The target is a YokU family protein from Bacillaceae.

Target sequence: MECLWCEEEGAETFLNTVYWELPDGSRSIELKNVPSVKCRACGVDYQEEDIIEKIETQLLLVETKQLPSSVNYEDFIKMPRCLKKNYLK

Starting antibody Fv, with heavy chain (HC) and light chain (LC) each numbered sequentially: VH: EVQLQQSGPELVKPGASVKISCKASGYDFTIFAMNWMKQSPEKSLEWIGEIIPLIDKTTDNQKFKAKATLTVDKSSSTAYMQLKSLTSEDSAVYYCARSGFNYWGQGTSVTVSS VL: DIVLTQSPASLAVSLGQRATISCRASESLIEDDVDQLQWYQQKPGQPPKVLIYAADMLGSGVPARFSGSGSGTDFSLNIHPVEEDDIAMYFCQQSADDVLTFGGGTKLEIK

All structures and binding effects described here were predicted by computer, and none was measured at the bench.

## Step 1: LC 33, 54 and 99

The first variant was LC Asp33Tyr/Ala54Glu/Val99Glu. In the starting design, LC Asp33 formed a salt bridge with target Lys54, LC Ala54 lay against target Lys78, and LC Val99 had no consistent partner. Predicted affinity decreased sharply, so the starting design remained the current lead. The model could not place the variant reliably. Losing the salt bridge or crowding the alanine's site might have been responsible, but the mutations could not be separated.

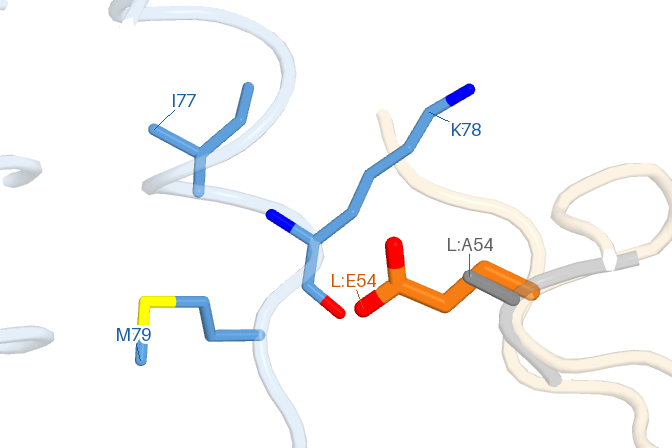
LC Ala54Glu is laid onto the earlier design's pose, with the old side chain gray, the new one orange, and target Ile77, Lys78 and Met79 blue. Here and below, any dashes link polar atoms that lie close in one sampled model; the text goes by what most predictions agree on, which may be fewer bonds.

## Step 2: HC 31 and 32, LC 100

HC Ile31Val/Phe32Tyr was combined with LC Leu100Tyr. HC Ile31 had grazed target Cys82 and Leu83, HC Phe32 had rested on target Glu63 and Cys82, and LC Leu100 had only just reached target Lys84. The combination was predicted to stabilize the complex and became the current lead.

HC Val31 settled against target Cys82, and HC Tyr32 kept the phenylalanine's contacts. LC Tyr100 lay along target Lys84 and hydrogen-bonded to it. That lysine also gained packing from HC Trp47 and Thr59, while losing its salt bridge to HC Glu50. Tyrosine suits lysine, offering a ring for the hydrocarbon stem and a hydroxyl for polar groups, although this step alone could not assign the credit.

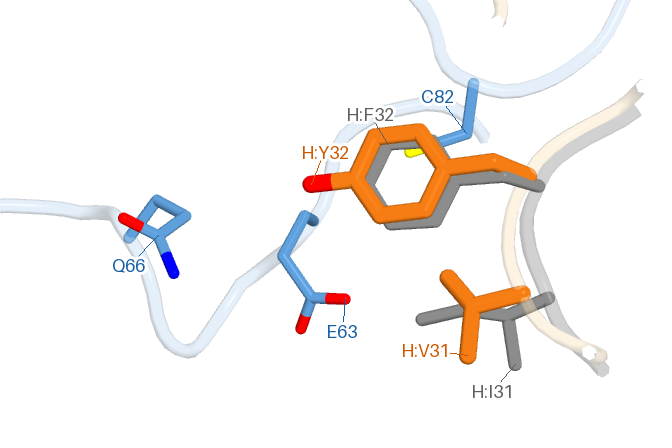
HC Ile31Val/Phe32Tyr is shown with target Glu63, Gln66 and Cys82.

## Step 3: HC 99, LC 31 and 53

Next came HC Ser99Pro with LC Glu31Ser/Tyr53Met. HC Ser99, in CDR-H3, had hydrogen-bonded to the backbone of target Cys82, LC Glu31 had brushed target Lys85, and LC Tyr53 had covered target Pro80. By the model, this variant was less likely to bind.

HC Pro99 still touched target Cys82 but had no hydroxyl for the hydrogen bond. LC Met53 stayed on target Pro80, and LC Ser31 made no lasting contact. Target Lys84 regained its salt bridge to HC Glu50 but lost HC Thr59 and its hydrogen bond to LC Tyr100. The missing serine bond was one plausible cost among several.

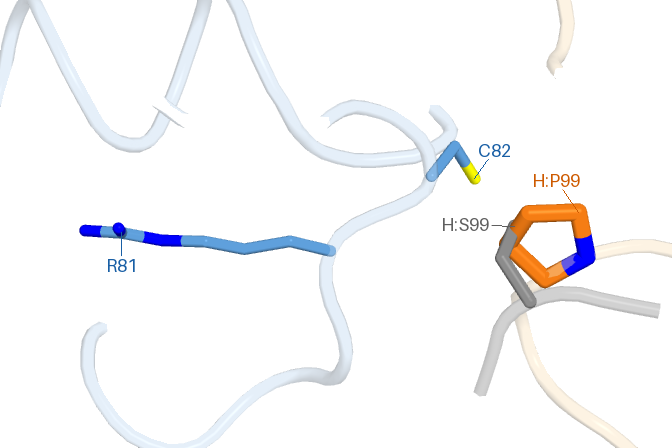
HC Ser99Pro is shown with target Arg81 and Cys82.

## Step 4: Phenylalanine at HC 32

HC Tyr32Phe removed the hydroxyl from the ring lying on target Glu63 and Cys82. Predicted affinity was essentially unchanged, and tyrosine was retained. Phenylalanine made the same contacts, suggesting that the hydroxyl contributed little. Elsewhere, target Lys84 lost its packing with HC Trp47 and Thr59 and its hydrogen bond to LC Tyr100, at no evident cost.

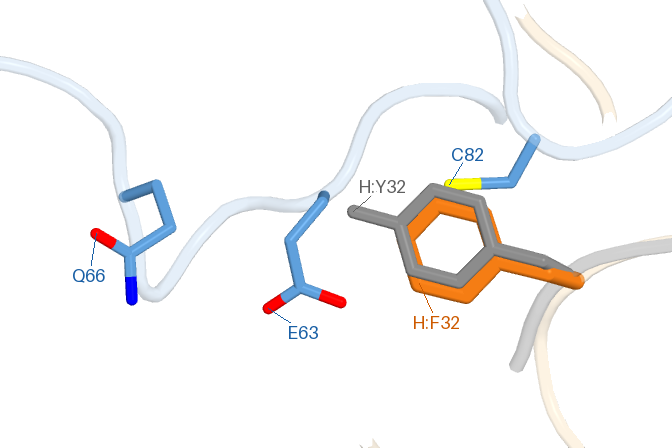
HC Tyr32Phe appears beside target Glu63, Gln66 and Cys82.

## Step 5: Arginine at HC 32

HC Tyr32Arg exchanged the same ring for a flexible, positive side chain next to target Glu63. This was expected to reduce affinity. Arginine still touched target Glu63 and Cys82 but formed no salt bridge, and the main-chain hydrogen bond between HC Ala33 and target Cys82 disappeared. An aromatic ring here probably helped hold CDR-H1 in position for that bond.

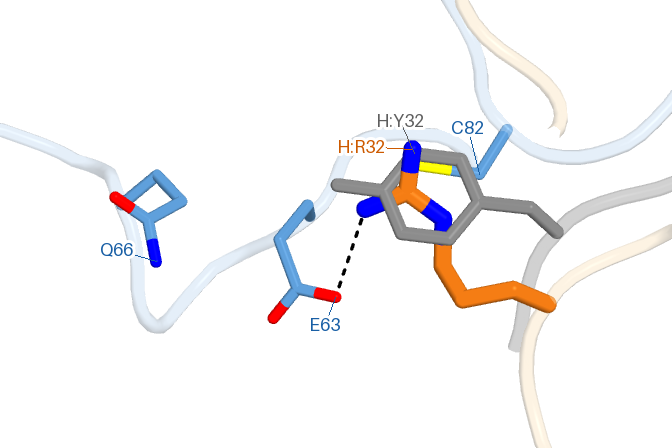
HC Tyr32Arg is drawn with target Glu63, Gln66 and Cys82.

## Step 6: LC 32, 33 and 100

LC Asp32Ser/Asp33Gly/Tyr100Trp changed three partners of basic target residues. LC Asp32 had paired with target Arg81 and Lys85, LC Asp33 with target Lys54, and LC Tyr100 with target Lys84. The variant was far less likely to bind, by the model, and no trustworthy binding geometry emerged. Removing two negative charges opposite so positive a surface was the likeliest cause, though the bulky tryptophan may have contributed.

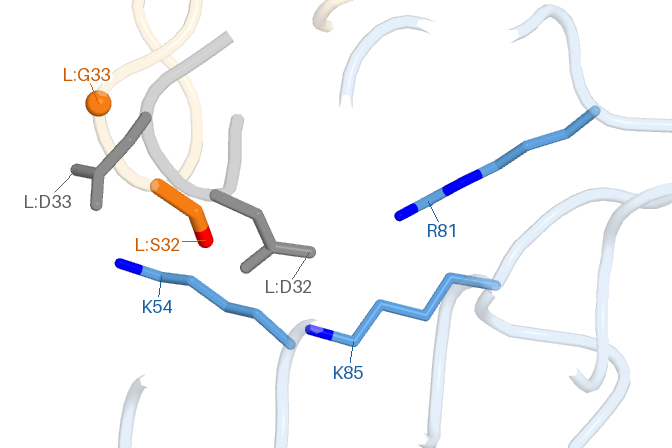
LC Asp32Ser/Asp33Gly is laid onto the earlier design's pose, with target Lys54, Arg81 and Lys85.

## Step 7: Leucine at HC 31

HC Val31Leu lengthened a side chain that sat against target Cys82. The mutation was predicted to leave stability about the same, so valine stayed. Leucine only skimmed target Glu63, Cys82 and Leu83, which suggested that close packing at this position mattered little.

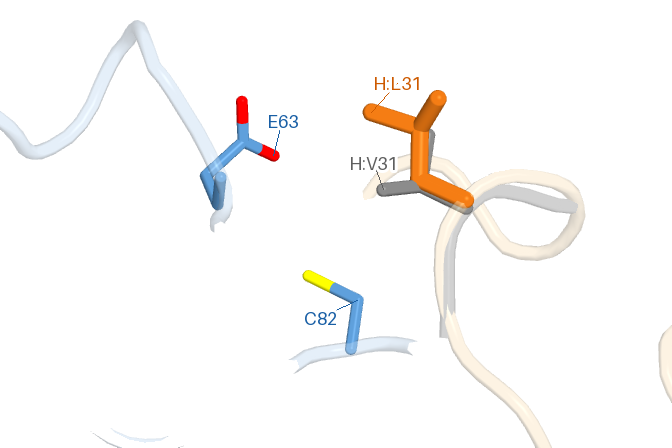
HC Val31Leu is shown with target Glu63 and Cys82.

## Step 8: HC 32, LC 34 and 53

HC Tyr32Met was tried with LC Val34Ile/Tyr53Trp. HC Tyr32 had contacted target Glu63 and Cys82, LC Val34 target Ile77 and Lys78, and LC Tyr53 target Pro80. Together, the mutations were predicted to destabilize the complex severely.

All three replacements kept those partners, and salt bridges appeared from HC Glu50 to target Lys84 and from HC Arg98 to target Glu63. However, HC Trp47 and Thr59 left target Lys84, and HC Ala33 again lost its main-chain bond. That echoed the removal of the HC 32 ring in step 5, although the two larger LC residues may also have fitted poorly.

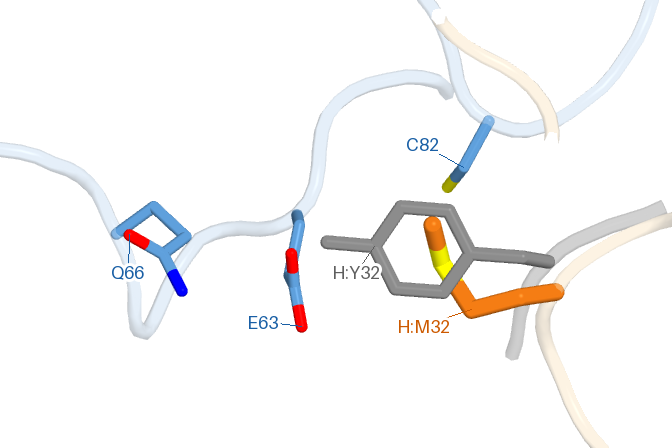
HC Tyr32Met appears with target Glu63, Gln66 and Cys82.

## Step 9: Aspartate at LC 53

LC Tyr53Asp changed only the framework residue covering target Pro80. Predicted affinity decreased. Aspartate scarcely reached the proline, and target Lys84 lost its contact with HC Thr59 and its hydrogen bond to LC Tyr100. Proline stacks well on aromatic rings, and a short carboxylate was probably a poor substitute.

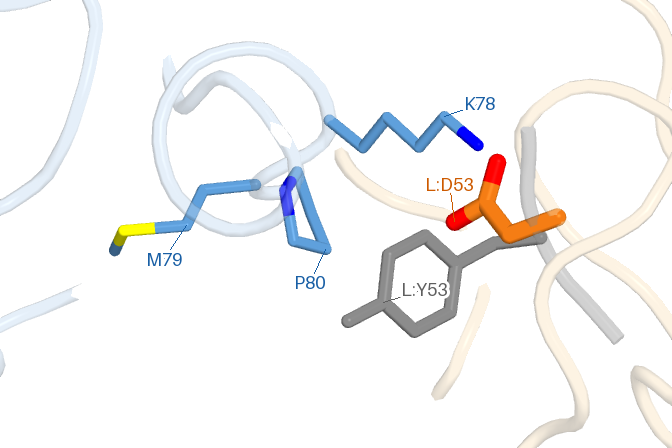
LC Tyr53Asp is shown with target Lys78, Met79 and Pro80.

## Step 10: Leucine at LC 53

LC Tyr53Leu offered target Pro80 an aliphatic side chain in place of the ring. The model judged this variant less likely to bind. Leucine made only glancing contact with the proline, while LC Asp32 gained packing against target Lys54. Hydrophobicity alone apparently could not replace tyrosine's reach and flat face.

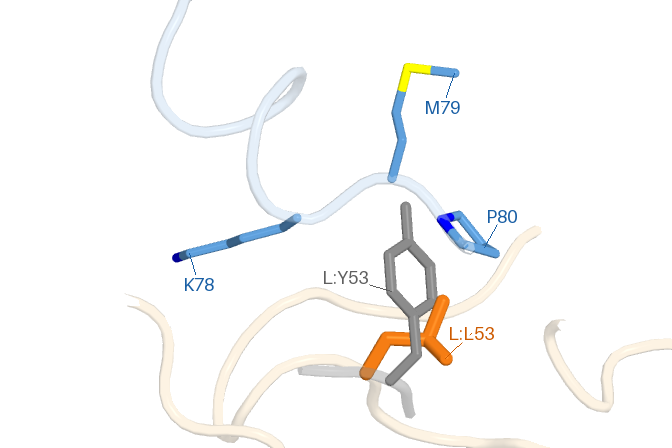
LC Tyr53Leu is drawn beside target Lys78, Met79 and Pro80.

## Step 11: Glycine at LC 100

LC Tyr100Gly removed the side chain that lay along target Lys84 and hydrogen-bonded to it. The mutation was predicted to destabilize the complex. Glycine had no persistent target contact, and HC Trp47 and Thr59 also came away from the lysine. Since step 4 had tolerated losing those two contacts and the hydrogen bond, the ring's own packing probably mattered more, though glycine may also have loosened the loop.

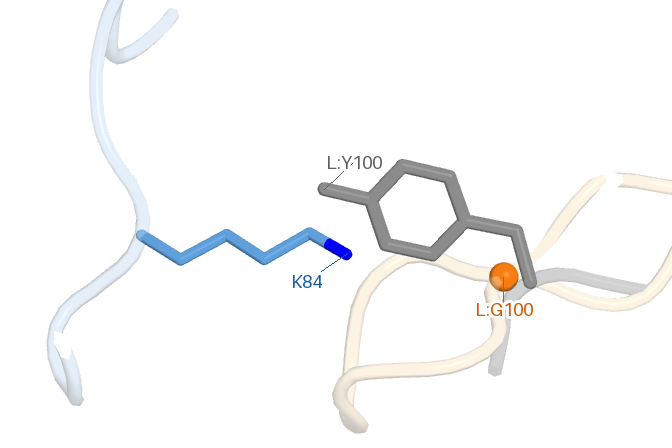
LC Tyr100Gly is shown with target Lys84.

## Step 12: Glutamine at LC 53

LC Tyr53Gln put a neutral amide where the ring had met target Pro80. It was expected to reduce affinity. Glutamine hardly touched the proline, and no other contacts changed. Charged, aliphatic and polar replacements had now behaved alike, pointing to lost ring packing as the shared cause.

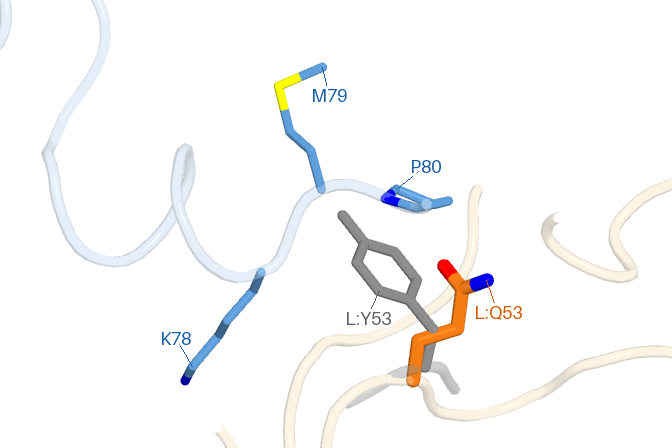
LC Tyr53Gln appears with target Lys78, Met79 and Pro80.

## Step 13: Tyrosine at LC 56

LC Asp56Tyr replaced the CDR-L2 carboxylate that formed a salt bridge with target Lys78. Predicted affinity decreased steeply, and the model found no dependable arrangement for the complex. This single mutation suggested an important charge pair, although the lost charge could not be distinguished from the added bulk.

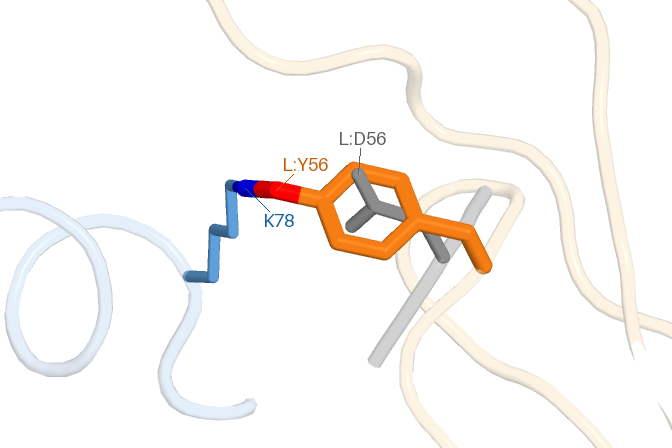
LC Asp56Tyr is shown with target Lys78.

## Step 14: Threonine at HC 57

HC Lys57Thr shortened a CDR-H2 residue that leaned on target Tyr87. By the model, binding was about as likely as before, and lysine was kept. Threonine only grazed the ring, so this contact appeared dispensable.

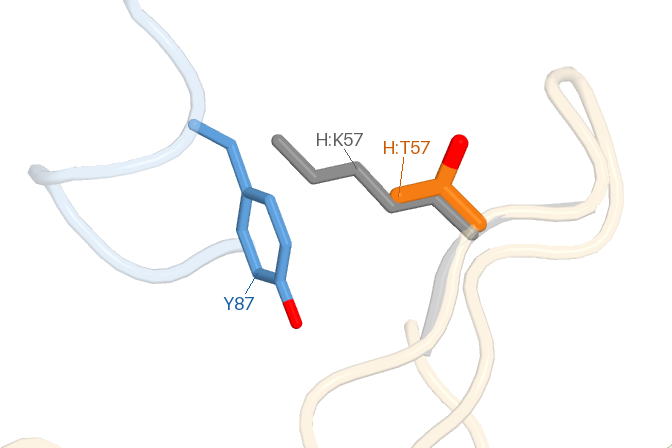
HC Lys57Thr is drawn with target Tyr87.

## Step 15: Valine at HC 52

HC Ile52Val trimmed one carbon from a side chain nestled against target Leu83 and Tyr87. The mutation was expected to enhance affinity and was carried into the current lead. Valine kept both partners, so the contacts did not explain the gain. The smaller branched side chain may simply have fitted with less strain.

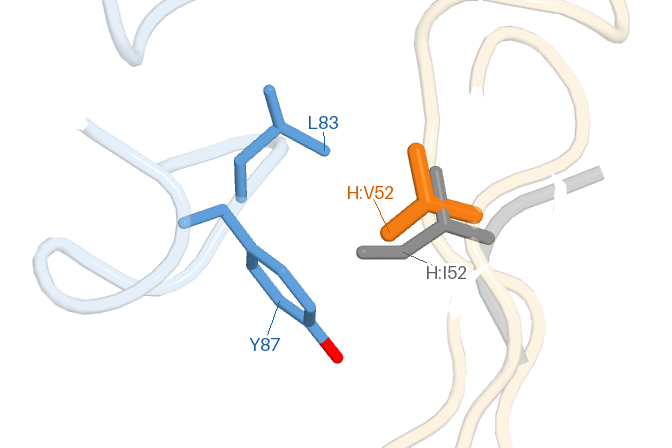
HC Ile52Val is shown with target Leu83 and Tyr87.

## Step 16: Glycine at LC 97

LC Asp97Gly removed the side chain of a CDR-L3 residue in marginal contact with target Lys84. Predicted affinity held roughly steady, and the current lead kept aspartate. Glycine made similarly faint contact. Unlike LC Asp56, this aspartate had no salt bridge with the target to lose, which probably explained the tolerance.

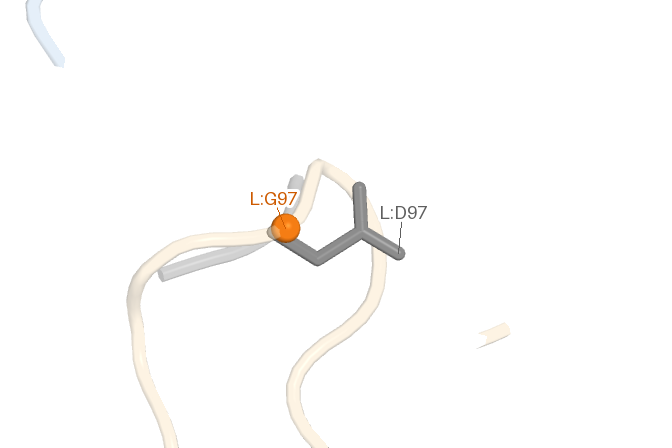
LC Asp97Gly is shown with no target residue near enough to draw.

## Step 17: Tryptophan at HC 50

HC Glu50Trp replaced a residue that touched target Lys84 and Tyr87 and hydrogen-bonded to the latter. It was predicted to destabilize the complex greatly. Tryptophan lay against target Leu83 and Lys84 instead. Target Tyr87 lost its hydrogen bonds to both HC 50 and HC Thr59, and target Lys84 lost packing from HC Trp47 and Thr59. The large indole probably disrupted a compact polar network.

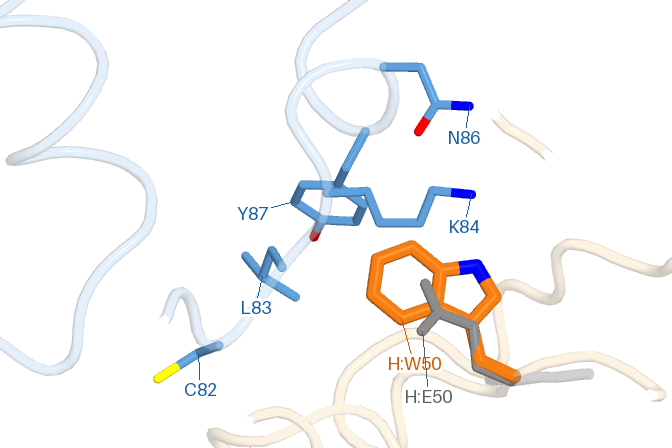
HC Glu50Trp appears with target Cys82, Leu83, Lys84, Asn86 and Tyr87.

## Step 18: Threonine at LC 99

LC Val99Thr exchanged a methyl for a hydroxyl on a residue with no consistent target contact. Predicted affinity increased, and this variant became the current lead. LC Thr99 and Asp97 both formed backbone hydrogen bonds to target Lys84, and LC Asp98 came against target Asn86. Meanwhile, HC Trp47, Glu50 and Thr59 gave up their packing on the lysine. Because the new bonds involved backbone, threonine may have acted by adjusting the conformation of CDR-L3.

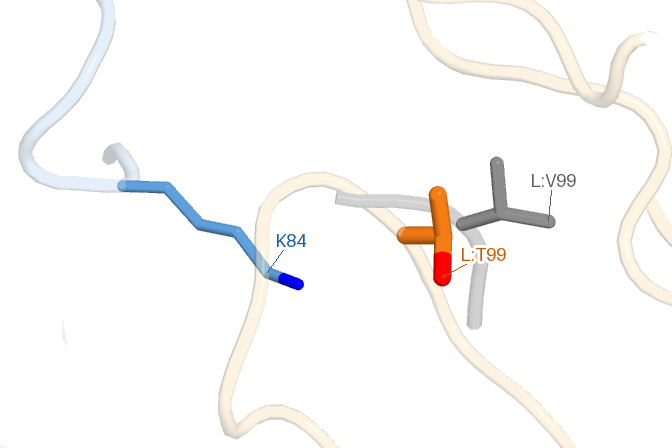
LC Val99Thr is shown with target Lys84.

## The final design and the target's preferences

The best design carried HC Ile31Val/Phe32Tyr/Ile52Val and LC Val99Thr/Leu100Tyr. By the model, it was far more likely to bind than the starting antibody, although confidence in its interface was moderate.

Final sequence: VH: EVQLQQSGPELVKPGASVKISCKASGYDFTVYAMNWMKQSPEKSLEWIGEIVPLIDKTTDNQKFKAKATLTVDKSSSTAYMQLKSLTSEDSAVYYCARSGFNYWGQGTSVTVSS VL: DIVLTQSPASLAVSLGQRATISCRASESLIEDDVDQLQWYQQKPGQPPKVLIYAADMLGSGVPARFSGSGSGTDFSLNIHPVEEDDIAMYFCQQSADDTYTFGGGTKLEIK

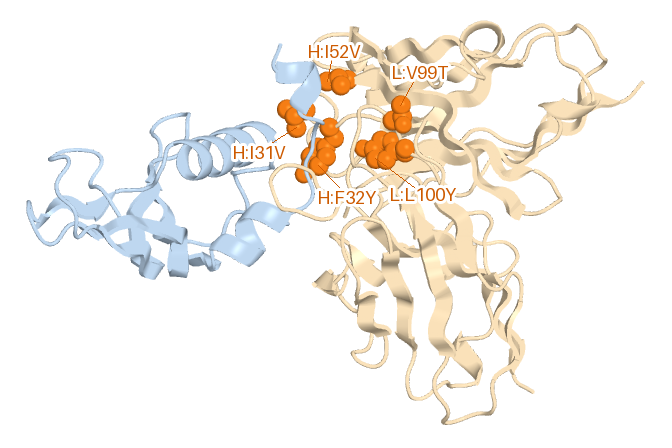
The whole final complex is shown with the target pale blue, the binder pale orange, and side chains that differ from the start as orange spheres.

The predictions favored acidic residues opposite the target's basic ones: LC Asp32 for target Arg81 and Lys85, LC Asp33 for target Lys54, and LC Asp56 for target Lys78. Every variant that removed any of these lost much of its predicted affinity, though only LC Asp56 was tested alone.

They also favored three aromatic rings: tyrosine at LC 53 on target Pro80, tyrosine at LC 100 along target Lys84, and tyrosine or phenylalanine at HC 32 against target Glu63 and Cys82. The preferred designs kept hydrogen bonds from HC Ala33 and Ser99 to the backbone of target Cys82. Around target Leu83, Lys84 and Tyr87, the model preferred compact valine at HC 52, hydrogen-bonding glutamate at HC 50, and threonine at LC 99.

HC 31, HC 57 and LC 97 tolerated the substitutions tried. The changes to avoid, on these predictions, were removing salt-bridging aspartates, replacing the three rings with nonaromatic residues, and putting a bulky aromatic at HC 50.